Designing a minibinder against a TlpA disulfide reductase family protein

The target, a TlpA disulfide reductase family protein from Kineosporia: MNDASARTLRLAPALSADRWFNTPRPLTAADLDGKVVLLYAFQMLCPLCVHEATPLVNRVHRLTRDRPGIEVVGLHTVFENHEAMGPQALAGYLGSAGVRFPVGVDRHEPGHDAPVTMRRLQLIGTPSFVPVDRQGVVRDRIFGVLSEQALISRLERMQAEAG

The starting binder: DARRELRELYREFPGLGSYPLKQYARGEIPDVDEEALDFLERYVERYVEDPEKKRRYLEAIRELRER

Co-folded model of the target and the binder:
Amino acid sequence: MNDASARTLRLAPALSADRWFNTPRPLTAADLDGKVVLLYAFQMLCPLCVHEATPLVNRVHRLTRDRPGIEVVGLHTVFENHEAMGPQALAGYLGSAGVRFPVGVDRHEPGHDAPVTMRRLQLIGTPSFVPVDRQGVVRDRIFGVLSEQALISRLERMQAEAG
Amino acid sequence: DARRELRELYREFPGLGSYPLKQYARGEIPDVDEEALDFLERYVERYVEDPEKKRRYLEAIRELRER
Repeated sequence: MNDASARTLRLAPALSADRWFNTPRPLTAADLDGKVVLLYAFQMLCPLCVHEATPLVNRVHRLTRDRPGIEVVGLHTVFENHEAMGPQALAGYLGSAGVRFPVGVDRHEPGHDAPVTMRRLQLIGTPSFVPVDRQGVVRDRIFGVLSEQALISRLERMQAEAG
Repeated sequence: DARRELRELYREFPGLGSYPLKQYARGEIPDVDEEALDFLERYVERYVEDPEKKRRYLEAIRELRER
């Protein structure tokens, strides 16, 4: 691997998650290969996530779930107040919020508040939107509020790209 | 001080969402940049309903910007 490759962020080597919900089996990089991916990093107690981002991603998922080239994947990326946001609480939240897209729990390592995927992708908080192209390249890391049209337009442009 | 105010904010809103602000509030980093402060200001304006708390937090943000 040369220096140019080391500077490009790619989903496959960065994604490390467990405790998957809304999927028949844990998702792997192979499951996402060749697709445009929207990775949505959130925390169930984050008010911006709860009130704006999750409803937005639910709408995007509904609009894209019948399109074979786009996948929406949620990542519960807990870096604060860990005891309040465990897997059982997450399951309850996903049900009440009507989340139907796959959600994984970002993997934790001893000695780090920030989980593995968050650290590898250099995310600075939640909500974060991470559009990934069909070659698995991370195209952006967007922290904060994003309009539905801006998000959908980006996914559609990446889907239409030659290559 | 501003750091103490941020710790109070985190007790009230346990999922604030900004990793740098969490680190700062806990004393793990000495400063935060303008982007983190802009996020915090928007957060306080939007989600802190108690007028007295809102004023305190906005004042703390102003103090941090002036450092």

Every structure and outcome here is a computed prediction, not a laboratory measurement.

1. What happens with F39K and Y43D? In the starting binder, our first reference, F39 rests against target F143 and Y43 against target P47. The predicted effect is strongly negative, with no reliable bound structure. Charged side chains probably suit these nonpolar surfaces poorly, though either change could be responsible.

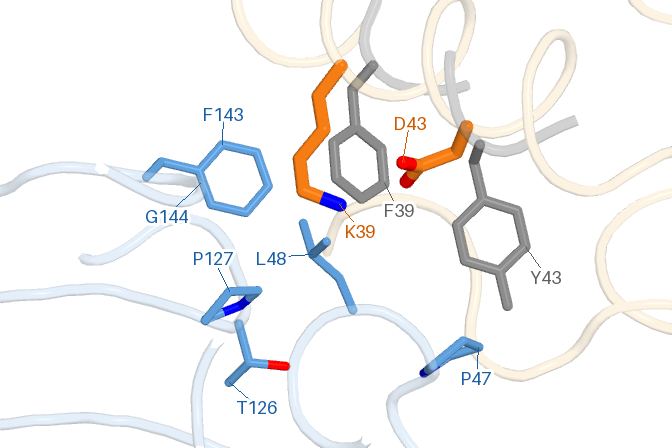
F39K and Y43D near target P47 and F143, with old side chains gray, new ones orange and target residues blue. In every panel, a dashed line is a polar contact in that particular model; the text goes by what most predictions agree on, which may be fewer bonds.

2. How do E28Y and Y43L fare? Binder E28 sits near the like charge of target D113, and Y43 covers target P47. Predicted affinity decreases sharply, and the binder's placement becomes uncertain. Removing a repulsion should help, so suspicion falls on losing the ring over P47.

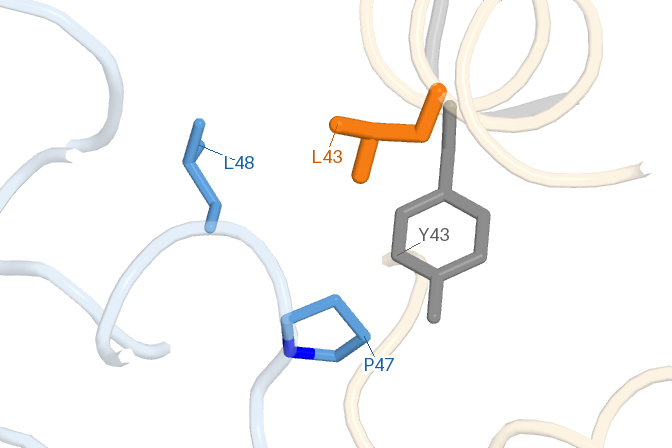
Y43L beside target P47 and L48, overlaid on the reference's pose.

3. What about Y19R, P20I and E28D? Binder Y19 lies against target F79, A114 and M118, and its backbone hydrogen-bonds to target I124. Binder P20 also touches I124, while E28 neighbors target D113. The variant is predicted to diminish binding greatly, and no dependable complex emerges. Arginine in a greasy site is a plausible cause.

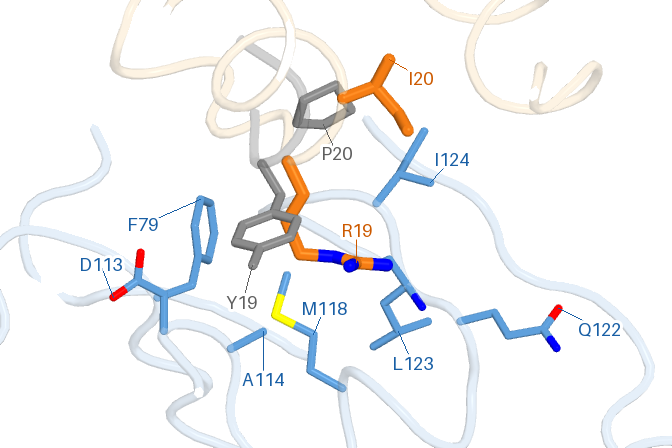
Y19R and P20I with target F79, A114, M118 and I124.

4. What follows from G17N and Y19F? The backbone of binder G17 hydrogen-bonds to target E80 and T126, while Y19 occupies the site by target F79. These changes are expected to reduce affinity severely, leaving the binding mode unresolved. A side chain at 17 may crowd the backbone bonds, although the missing hydroxyl at 19 could also matter.

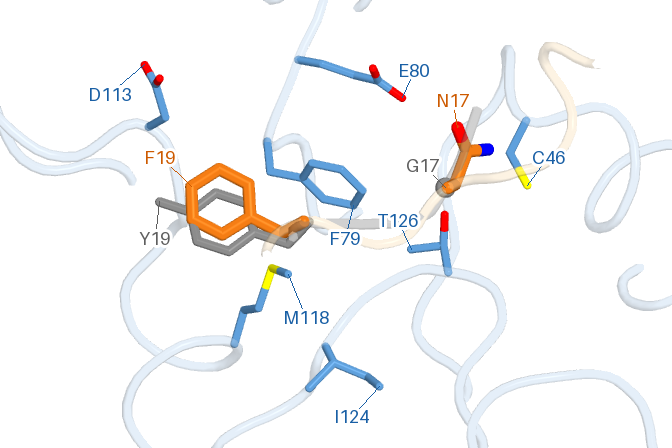
G17N and Y19F among target F79, E80, M118 and T126.

5. Do L16I, S18D and K22A help or hurt? Binder L16 bonds to target E80 through its backbone, and S18 grazes target F79, I124 and F143. Binder K22 touches target E80 and forms a salt bridge with D113. The predicted effect is negative, without a trustworthy pose. An aspartate among the nonpolar neighbors of position 18 may be the cost.

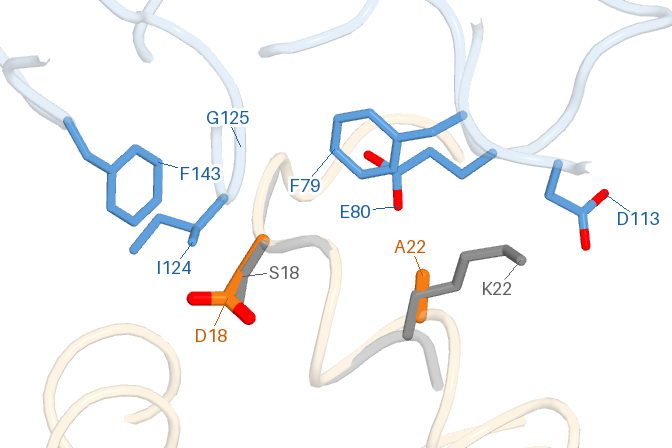
S18D and K22A near target F79, D113, I124 and F143.

6. What do P14N and K22M bring? Binder P14 leans on target N81, and K22 meets target E80 and D113. The pair is predicted to boost binding and becomes the reference. N14 makes a backbone hydrogen bond to N81, M22 lies against target F79 and E80, and binder Y47 gains a hydrogen bond to target E52. Together these may outweigh the lost salt bridge.

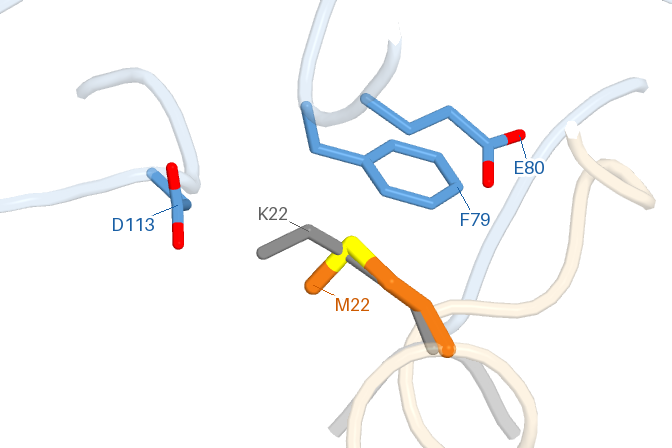
K22M beside target F79, E80 and D113.

7. Where do S18A, P20N and M22V lead? Binder S18 skims target F143 and its surroundings, P20 touches target I124, and M22 contacts target F79 and E80. Predicted affinity decreases. A18 settles against F143, but N20 and V22 hardly reach their partners, so looser packing may explain the result.

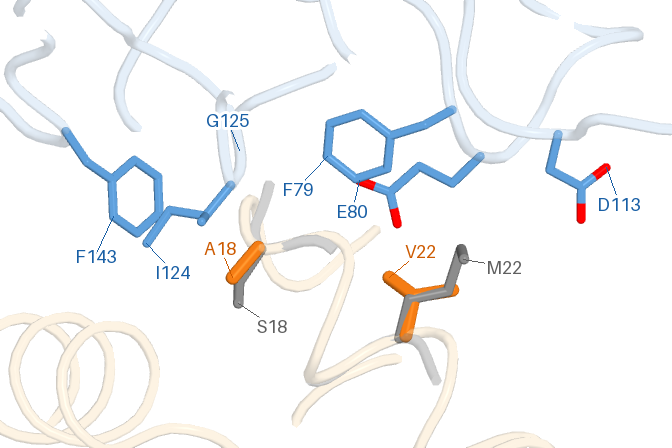
S18A and M22V with target F79, E80 and F143.

8. What comes of F13G and N14D? Binder F13 brushes target P47, and N14 bonds through its backbone to target N81. The variant is expected to reduce affinity greatly, and its position on the target is unclear. Glycine may loosen the loop, while aspartate adds negative charge to a stretch that binds target E80.

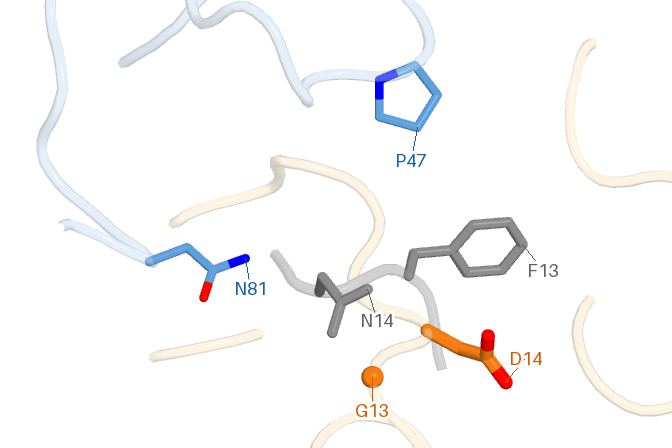
F13G and N14D by target P47 and N81, overlaid on the reference's pose.

9. And N14P, G15S and F39Y? Binder N14 bonds to target N81, G15 scarcely meets target E80, and F39 contacts target L48 and F143. The predicted effect is positive, and all three carry forward. The restored P14 touches target L45 and N81, and Y39 keeps the old ring's partners, though binder E35 leaves target I124. S15 hydrogen-bonds to target Q43 and E80 and nestles against L45 and C46, making it the likeliest contributor.

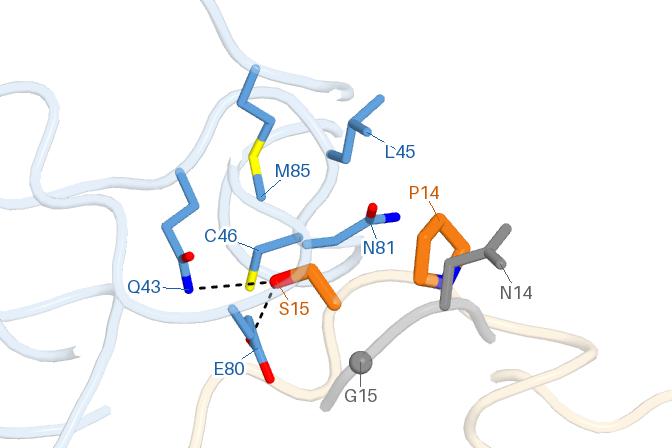
G15S and N14P among target Q43, L45, C46, E80 and N81.

10. What is the effect of L16P, G17S and Y39R? Binder L16 and G17 make backbone bonds to target E80, G17 also bonds to target T126, and Y39 covers target L48 and F143. Predicted affinity decreases steeply, with no convincing complex. Each change is suspect: proline lacks a backbone NH, serine may crowd position 17, and arginine brings charge to a nonpolar patch.

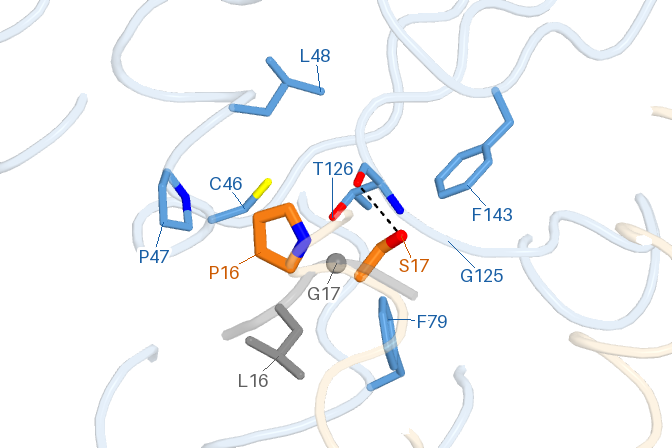
L16P and G17S near target C46, F79 and T126.

11. How does G17S do alongside Y10N? Binder Y10 touches and hydrogen-bonds to target E80, while G17 links target E80 and T126. This pair is predicted to diminish binding drastically, and no bound arrangement is credible. That fits a need for glycine at 17, but asparagine may also be too short to reach E80.

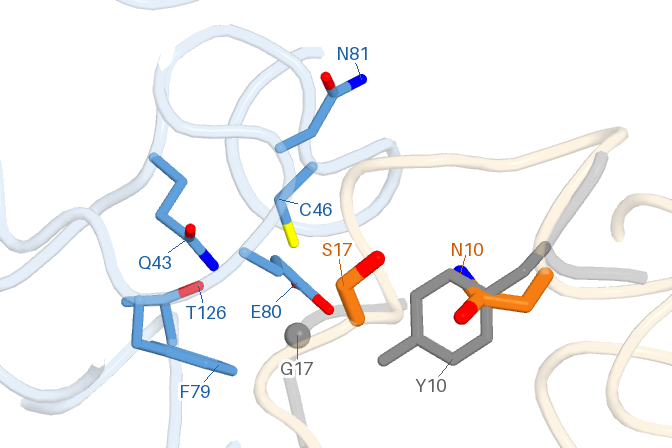
G17S and Y10N around target E80 and T126, overlaid on the reference's pose.

12. What do S15G, P20L and K54R do? Binder S15 bonds to target Q43 and E80, P20 touches target I124, and K54 has no lasting target contact. The predicted effect is strongly negative. G15 only grazes the target, neither L20 nor R54 holds a contact, and binder Y47 loses its bond to target E52. The missing serine hydroxyl probably matters, perhaps along with the proline.

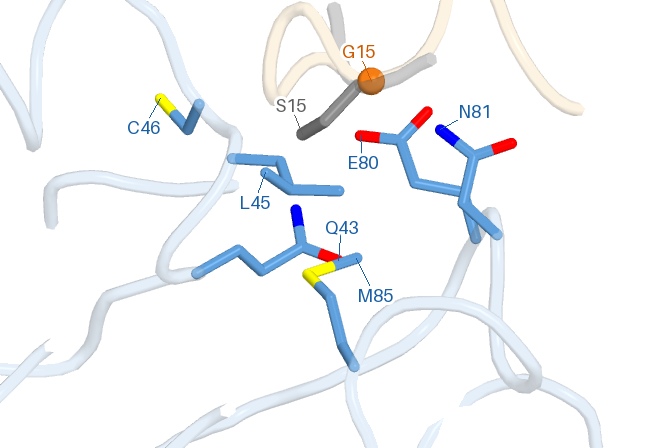
S15G with target Q43, L45, C46 and E80.

13. How do M22S and Y43F compare? Binder M22 spans target F79, E80 and D113, and Y43 sits on target P47. They are expected to enhance affinity, and this variant becomes the reference. S22 still touches F79 and F43 still covers P47, suggesting that the tyrosine hydroxyl is dispensable. The contacts do not explain the gain itself.

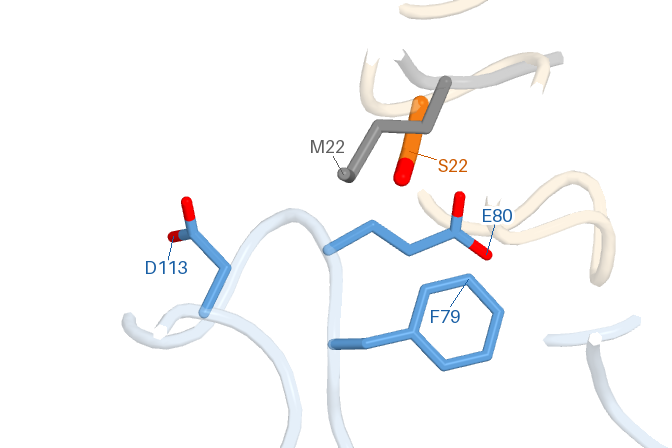
M22S next to target F79, E80 and D113.

14. What results from S15L and Y47L? Binder S15 hydrogen-bonds to target Q43 and E80, while binder Y47 rests on target P47 and H51. Predicted affinity decreases greatly. L15 touches more of the target, including N81 and M85, but loses the hydrogen bonds and apparently displaces binder P14 from N81. Binder L47 trades target H51 for L48. New contacts from binder S18, Y19 and Y39 do not seem to compensate.

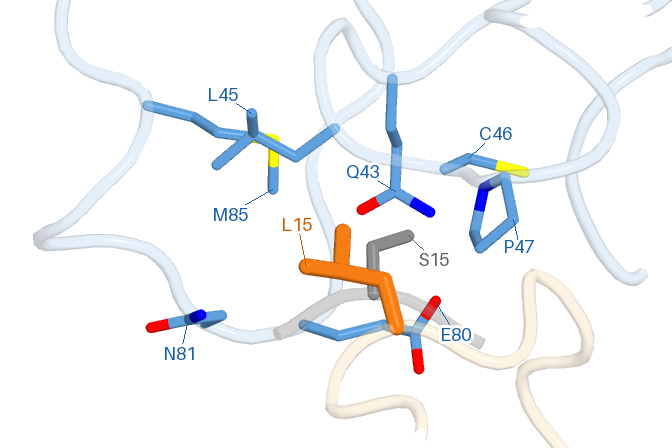
S15L among target Q43, L45, E80, N81 and M85.

15. What about D1S, L16I and E28K? Binder D1 makes no regular target contact, L16 bonds through its backbone to target E80, and E28 faces target D113. The variant is predicted to boost binding and takes over as the reference. S1 stays clear, and I16 keeps the backbone bond. K28 forms a salt bridge with D113 and binder Q23 hydrogen-bonds to it, while binder R46 no longer lies against target E52. Turning repulsion into attraction is the likely benefit.

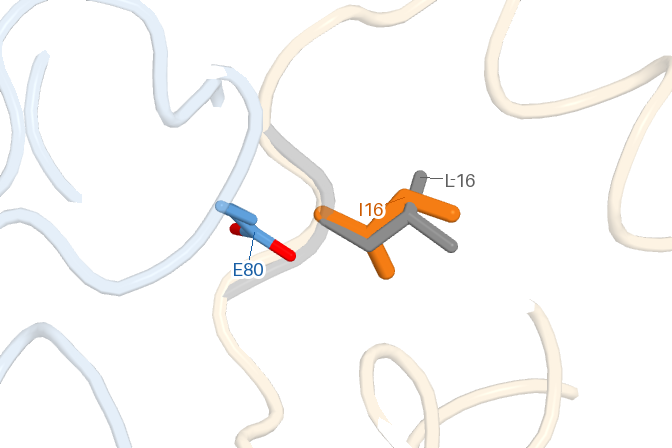
L16I beside target E80.

16. What happens with F13S and Y19H? Binder F13 now rests on target P47, and Y19 contacts target F79, A114, M118 and I124. The changes are expected to reduce affinity substantially. S13 loses hold of the target. H19 keeps the backbone bond to I124 but packs only against F79 and M118. Both smaller, more polar side chains probably cover their nonpolar partners less well.

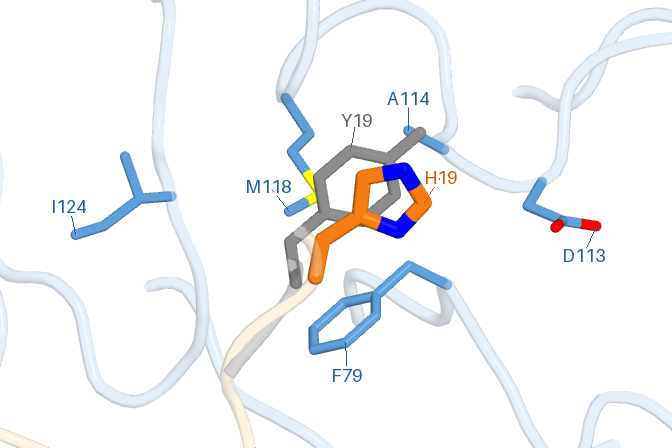
Y19H with target F79, A114, M118 and I124.

The best design is variant 15, which is confidently modelled and predicted to bind far better than the start. It carries D1S, G15S, L16I, K22S, E28K, F39Y and Y43F.

Its sequence: SARRELRELYREFPSIGSYPLSQYARGKIPDVDEEALDYLERFVERYVEDPEKKRRYLEAIRELRER

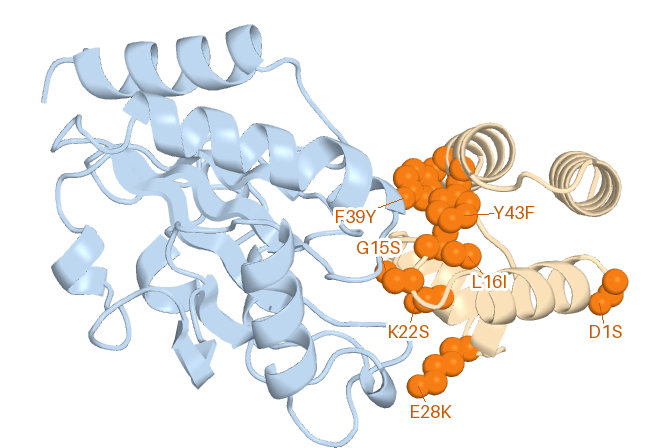
The final complex, with the target pale blue, the binder pale orange and side chains that differ from the start as orange spheres.

What does this target want from a binder? Because changes came in groups, the preferences at single positions are inferences. The predictions favor a loop built around target E80: tyrosine at binder position 10, a small hydrogen-bonding serine at 15 that also reaches target Q43, and backbone bonds from 16 and 17. Leucine or isoleucine serves at 16, and glycine at 17 also bonds to target T126.

Around that loop, the predictions favor aromatic side chains on the target's nonpolar surfaces. Binder Y19 sits against target F79, A114, M118 and I124, binder F13, F43 and Y47 gather on target P47, and a ring at 39 covers target F143. Target D113 suits positive or polar partners, namely binder R26, K28 and Q23, while position 22 needs neither charge nor bulk.

The predictions argue against charges at binder positions 18, 19, 39 and 43, an acid facing target D113, and shrinking the aromatic side chains. They also disfavor glycine or leucine at 15, proline at 16, and replacing binder G17 or P20.